# Designing a minibinder against a Persicobacter STAS/SEC14 domain protein

The binder covers a patch of helix and the neighbouring loops and strand on a STAS/SEC14 domain-containing protein from Persicobacter. This surface mixes nonpolar side chains with polar and charged ones, and the 65-residue binder meets it with its first and third helices. All structures and binding effects described here are computed, and none has been measured.

Target sequence: MIVFQTEYVDLIYNTEFQAVELIWKDVFTTEEYQKTVDEALRLMRVKKLSRWISDLRGLPSPPDHSLTWIGQQRFERVRKIPAMEVILITGTKASIMIYGQKMADILDKKFPNAHIQLEINRKNAHLWFQSPYQNTYRHPSLI

Starting binder sequence: SEKLIKKILLELARMIYEATSREEFEEALAEARKIRRIFKENGIPQDNIKIVEDLEGETKEQLAQ

Backbone model:
Amino acid sequence: MIVFQTEYVDLIYNTEFQAVELIWKDVFTTEEYQKTVDEALRLMRVKKLSRWISDLRGLPSPPDHSLTWIGQQRFERVRKIPAMEVILITGTKASIMIYGQKMADILDKKFPNAHIQLEINRKNAHLWFQSPYQNTYRHPSLI
Amino acid sequence: SEKLIKKILLELARMIYEATSREEFEEALAEARKIRRIFKENGIPQDNIKIVEDLEGETKEQLAQ
Repeated sequence: MIVFQTEYVDLIYNTEFQAVELIWKDVFTTEEYQKTVDEALRLMRVKKLSRWISDLRGLPSPPDHSLTWIGQQRFERVRKIPAMEVILITGTKASIMIYGQKMADILDKKFPNAHIQLEINRKNAHLWFQSPYQNTYRHPSLI
Repeated sequence: SEKLIKKILLELARMIYEATSREEFEEALAEARKIRRIFKENGIPQDNIKIVEDLEGETKEQLAQ
């Protein structure tokens, strides 16, 4: 279900996986990034979600200013989410793979109780959520 | 292992992303071709070889500019 839609991002309530899902489509400003993150966090709070999917494959270039903004945020309420899971879908464009790893590194530092993963495609991200016999994510890293 | 494969792919992506000269792109291309050959010889799944091929293609596009 699309909750918020712009030319640079779709924010989706993914009811199949009980996740917020961001599909990035174009360049954005820091203010647009902040607004999008605020809306996604509000949705997580209202729907009591602990899963975040960020699909980076549509980005035309690495938005390094988002790394700076994320690094500056305290996220006190988000840090309290038990077993938070974040999947970043990078695709195979080298610049976006490196951006995804940089973001994952920042998120790992900010959210020590969260599970942060990079995946190349949507299929692999969804397979992780559909594994009924584990109850935990497999944690491969692109490091 | 899957962890080692992902590390190799990330290191290749970093070489391509950080390249700023023709010589550096040529090094990245040679590395991509070497990785692709090694993956094929060791029976690494095609999905991982495809990623290397995509990165190789990106490097070739840079060299053609």

Every swap is in the binder. Each variant is built on, and compared with, the best design so far, called the working design.

## The two contact helices

Q: What does A13V+R14M+I16F+L55M do?

A: Computed binding goes down sharply. The binder's Ala13, Arg14, Ile16 and Leu55 originally cover the target's Ala94, Met97 and Ile98, but the variant has no reliable placement. Larger side chains at 13 and 16 may crowd this patch, though no single swap can be blamed.

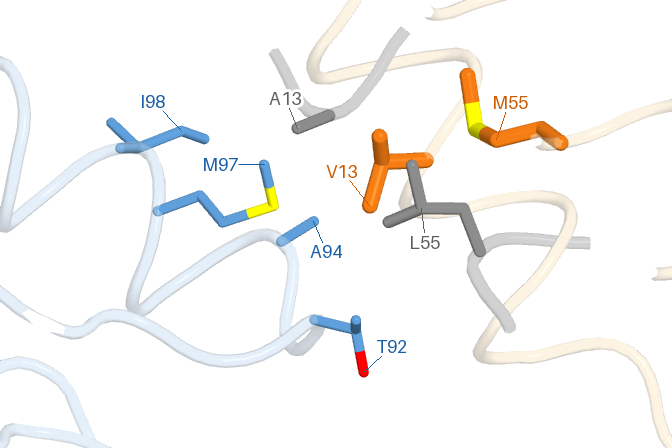
A13V and L55M near the target's Ala94, Met97 and Ile98, with old side chains gray, new ones orange and target residues blue. Here and below, any dashes link polar atoms that lie close in one sampled model; the text counts only contacts that most of the models share.

Q: How does K6I+R14M fare?

A: It underperforms badly in silico. The binder's Lys6 had formed a salt bridge with the target's Glu119, while Arg14 lay against the target's Ile98. Isoleucine cannot supply that charge pairing, a plausible reason why the model finds no convincing complex, though R14M may contribute.

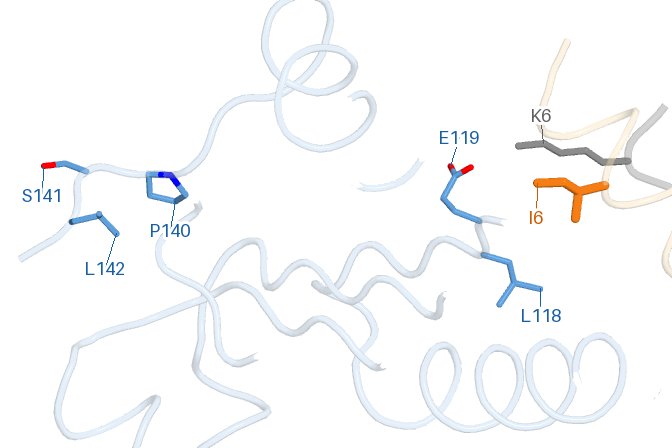
K6I beside the target's Leu118 and Glu119.

Q: What happens with D54L+E58L?

A: Predicted binding is greatly reduced. On helix 3, Asp54 had hydrogen-bonded to the target's Thr92, and Glu58 to the backbone of the target's Ala94. Leucine side chains can form neither bond, which may explain why the binder's position becomes uncertain.

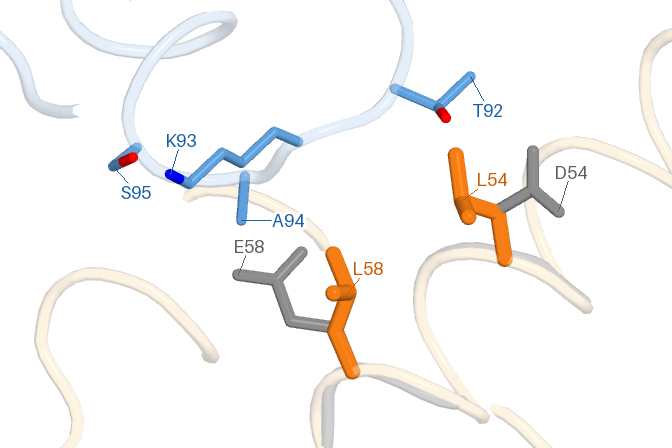
D54L and E58L overlaid on the earlier pose, near the target's Thr92 and Ala94.

Q: What comes of E2D+A13Y+Y17D+E58R?

A: Computed binding falls steeply, with no dependable pose. The binder's Glu2 had no lasting contact, but the other swaps put bulk at snug Ala13, put a charge where Tyr17 met the target's Pro62, Ser95 and Ile98, and reverse the charge of Glu58. Any of these could be responsible.

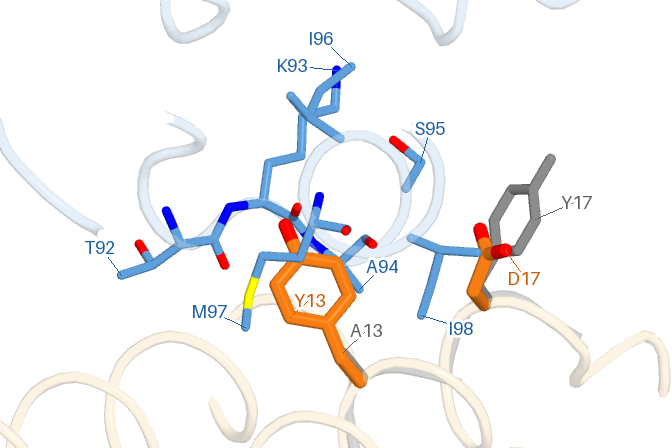
A13Y and Y17D overlaid on the earlier pose, near the target's Ala94, Ser95, Met97 and Ile98.

Q: What is the effect of E2Q+D54Y?

A: The variant underperforms by a wide margin in silico and cannot be placed reliably. Since the binder's Glu2 held no steady contact, suspicion falls on position 54, where a bulky ring replaces the short acid bonded to the target's Thr92.

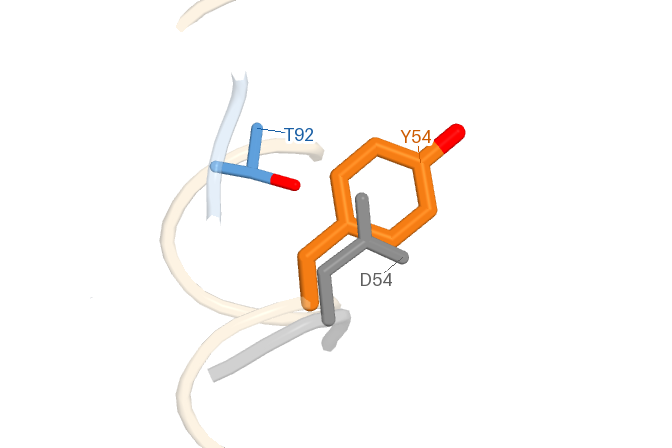
D54Y beside the target's Thr92.

Q: How about K6S+L10Q+R14D+Y17H along helix 1?

A: Predicted binding is much reduced, and no clear binding mode remains. The swaps remove the lysine paired with the target's Glu119 and change the side chains resting on its Gln101 and Ile98. A more polar helix face probably suits Ile98 poorly, but the effects cannot be separated.

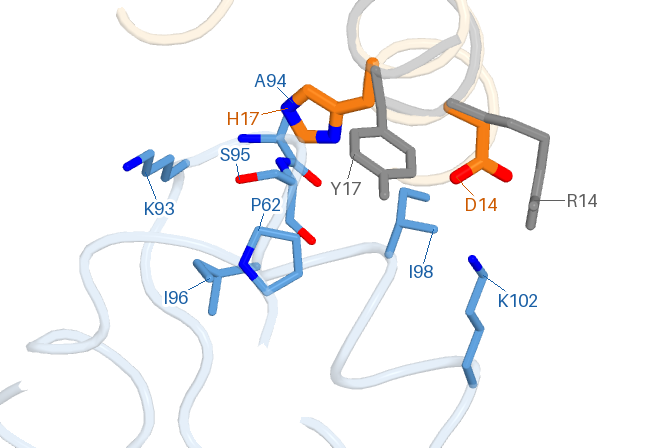
R14D and Y17H overlaid on the earlier pose, near the target's Pro62, Ser95, Ile98 and Lys102.

Q: What does R14N+E58F do?

A: Computed binding goes down a long way, leaving the pose unresolved. Asparagine lacks the long carbon stem that the binder's Arg14 could lay against the target's Ile98. Phenylalanine cannot reproduce the hydrogen bond from Glu58 to the target's Ala94 backbone. Either loss might matter.

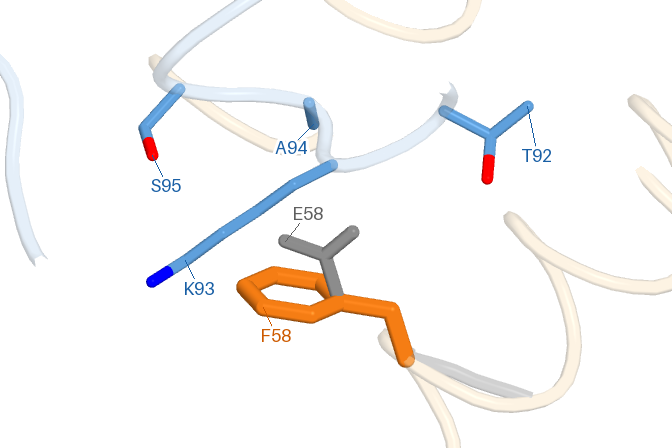
E58F overlaid on the earlier pose, near the target's Thr92, Lys93 and Ala94.

## Helix 1 opposite the target's Glu119 and Ile98

Q: What happens with K6T alone?

A: Predicted binding is strongly reduced. The salt bridge to the target's Glu119 disappears, and the binder's short, neutral Thr6 makes no lasting contact in its place. This suggests that the reach and charge of lysine matter here.

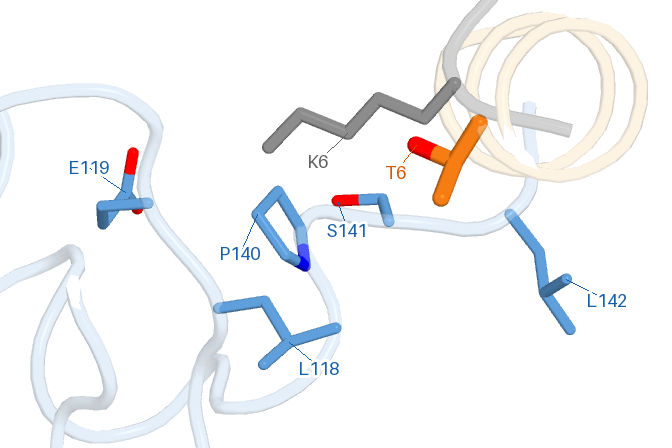
K6T beside the target's Leu118 and Glu119.

Q: How does R14L+D47E compare?

A: It outperforms the starting binder in silico and becomes the working design. The binder's Leu14 keeps the contact with the target's Ile98, now pairing two nonpolar side chains. On helix 3, Glu47 reaches a hydrogen bond with the target's Asn124, where the shorter aspartate had no steady partner. Either swap, or both, could account for the gain.

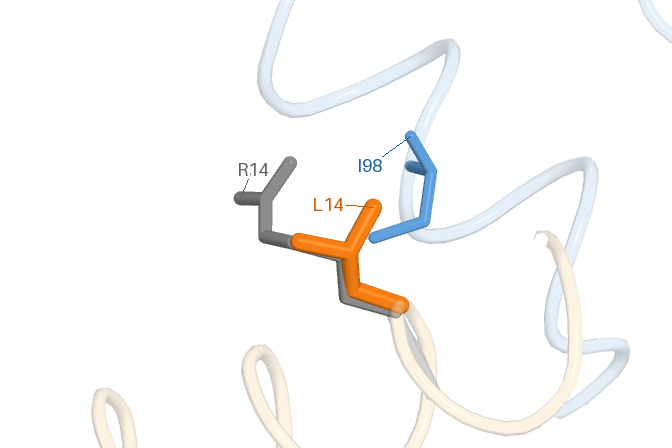
R14L beside the target's Ile98.

## Helix 3 along the target's Thr92 and Ala94

Q: What is the effect of E58L by itself?

A: Computed binding drops sharply, and the binder has no trustworthy placement. Leucine could in principle rest on the target's Ala94 as Glu58 does, but its side chain cannot hydrogen-bond to that backbone. The polar contact therefore looks important.

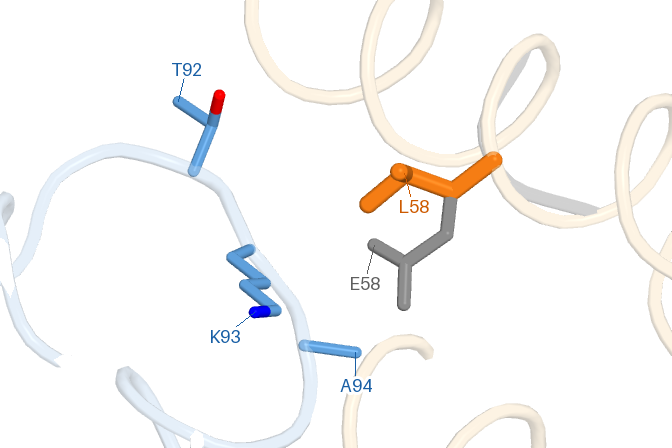
E58L overlaid on the earlier pose, near the target's Thr92, Lys93 and Ala94.

Q: What does I51V do?

A: Predicted binding is improved, and the swap joins the working design. The binder's Val51 touches the target's Thr92 and Ile120 just as isoleucine did, and the binder's Leu55 regains a contact with the target's Met97 that it had in the starting design. Trimming one carbon may let helix 3 settle more snugly.

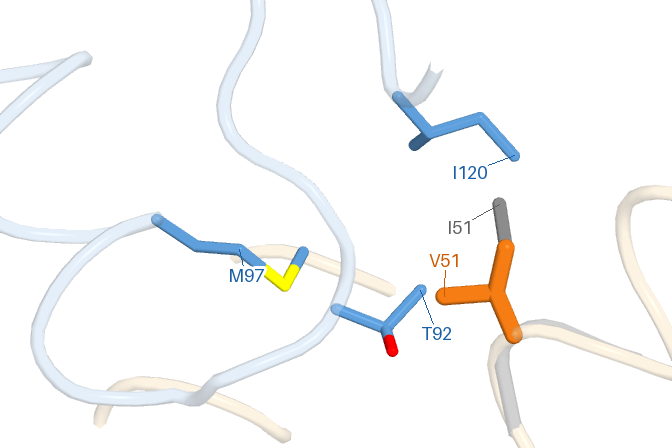
I51V among the target's Thr92, Met97 and Ile120.

## Helix 1 around the target's Met97

Q: What comes of L10Y?

A: Predicted binding is essentially unchanged, so the working design keeps leucine. The binder's Tyr10 preserves the contacts with the target's Met97 and Gln101 and extends to its Leu118. However, the hydrogen bond from the binder's Glu47 to the target's Asn124 is lost, perhaps cancelling the gain.

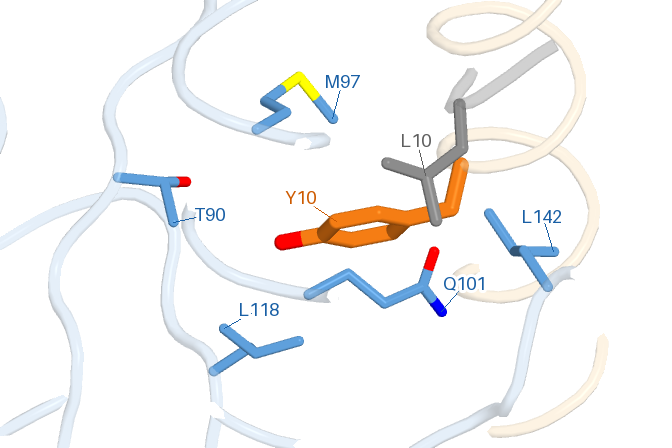
L10Y near the target's Met97, Gln101 and Leu118.

Q: How does E2Q+I8T+L10Y+Y17V fare?

A: Computed binding goes up, and all four swaps are carried forward. The binder's Tyr10 again adds the target's Leu118. Its compact Val17 keeps the target's Ser95 and Ile98 and adds Ala94, while positions 2 and 8 have no steady contact before or after. Since L10Y alone made little difference, Y17V is a plausible contributor, but it is not tested separately.

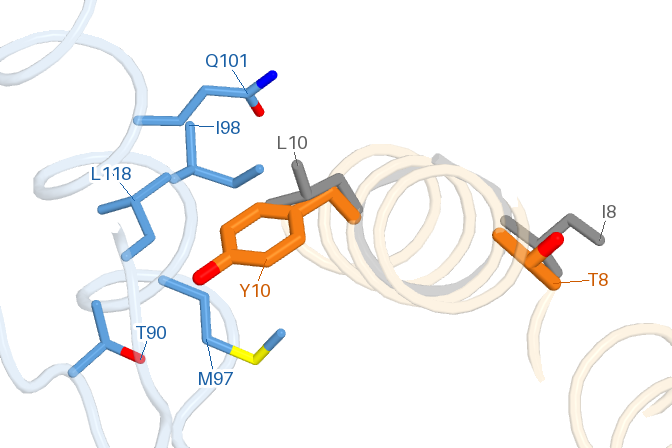
L10Y and I8T, with the target's Thr90, Met97, Ile98, Gln101 and Leu118.

## Outer positions on the two helices

Q: What happens with D54L alone?

A: The variant underperforms the working design in silico. The binder's Leu54 still touches the target's Thr92, but the hydrogen bond is gone. Elsewhere, the binder's Tyr10 trades the target's Gln101 for Ile120 and Thr90, hydrogen-bonding to the latter, and Val51 loses the target's Ile120. Aspartate may help hold the binder in register.

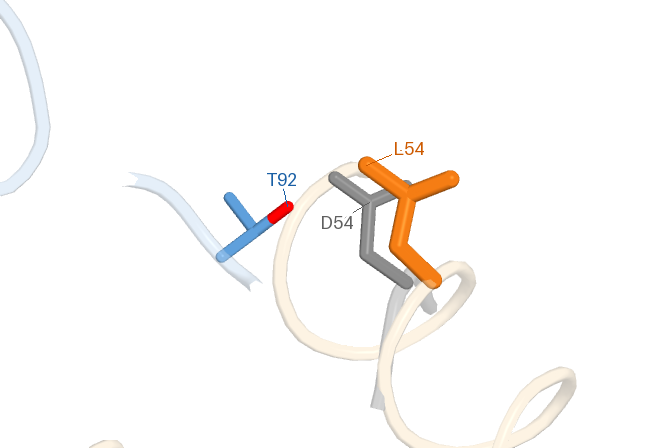
D54L beside the target's Thr92.

Q: What about K60L?

A: Computed binding stays about level, and the swap is not kept. Neither lysine nor leucine at this helix 3 position engages the target steadily, so the added nonpolar surface has no evident partner.

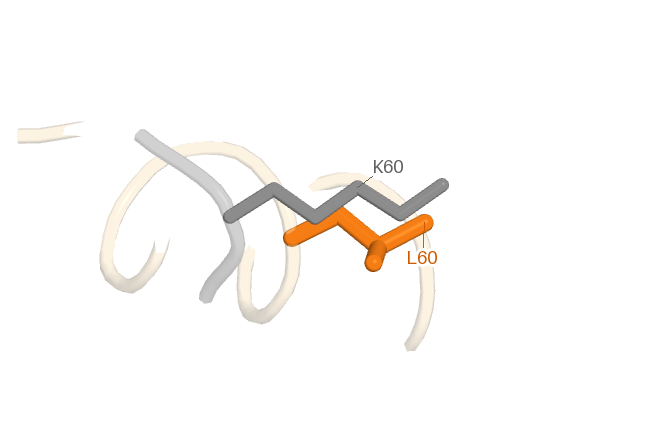
K60L, with no target residue close enough to be drawn.

Q: What does K6R+I16Q do?

A: Predicted binding is severely reduced, with no credible pose, and the working design stands. The binder's Lys6 had both paired with the target's Glu119 and hydrogen-bonded to the backbone of its Leu118. Arginine keeps the charge but changes the geometry, while glutamine puts a polar group where Ile16 covered the target's Ala94. Either swap could be at fault.

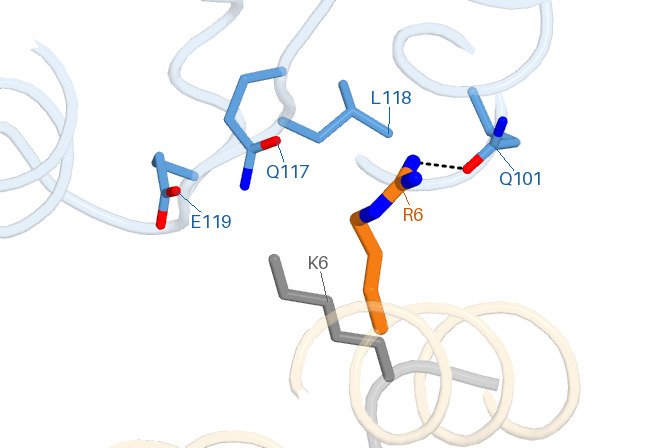
K6R near the target's Gln101, Gln117, Leu118 and Glu119.

## The whole interface

The best design overall carries E2Q+I8T+L10Y+R14L+Y17V+D47E+I51V. Its predicted binding is greatly improved over the start, and its interface is modelled with confidence.

Final binder sequence: SQKLIKKTLYELALMIVEATSREEFEEALAEARKIRRIFKENGIPQENIKVVEDLEGETKEQLAQ

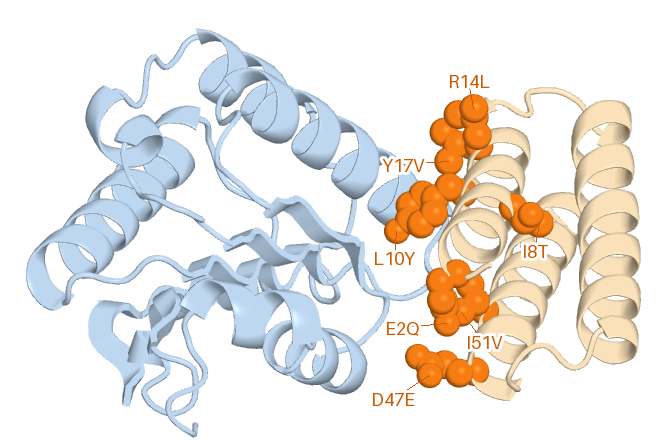
The final complex, with the target pale blue, the binder pale orange and side chains that differ from the start as orange spheres.

The predictions favor a nonpolar centre over the target's Ala94, Met97 and Ile98, supplied by the binder's Ala13, Leu14, Ile16, Val17 and Leu55. Binder position 51 does better with valine than isoleucine against the target's Thr92 and Ile120, while position 10 accepts leucine or tyrosine.

Around that centre, they favor specific polar partners: Lys6 for the target's Glu119 and Leu118 backbone, Asp54 for its Thr92, and Glu58 for its Ala94 backbone. A lone swap at any of these three lowers computed binding. The binder's Glu47 offers a further hydrogen bond to the target's Asn124, although its own contribution is not isolated.

The main things to avoid are shortening and neutralizing binder position 6 and putting nonpolar side chains at 54 or 58. Extra bulk at 13 and polar groups facing the nonpolar centre also look unfavorable in the predictions, though that evidence comes only from combined swaps.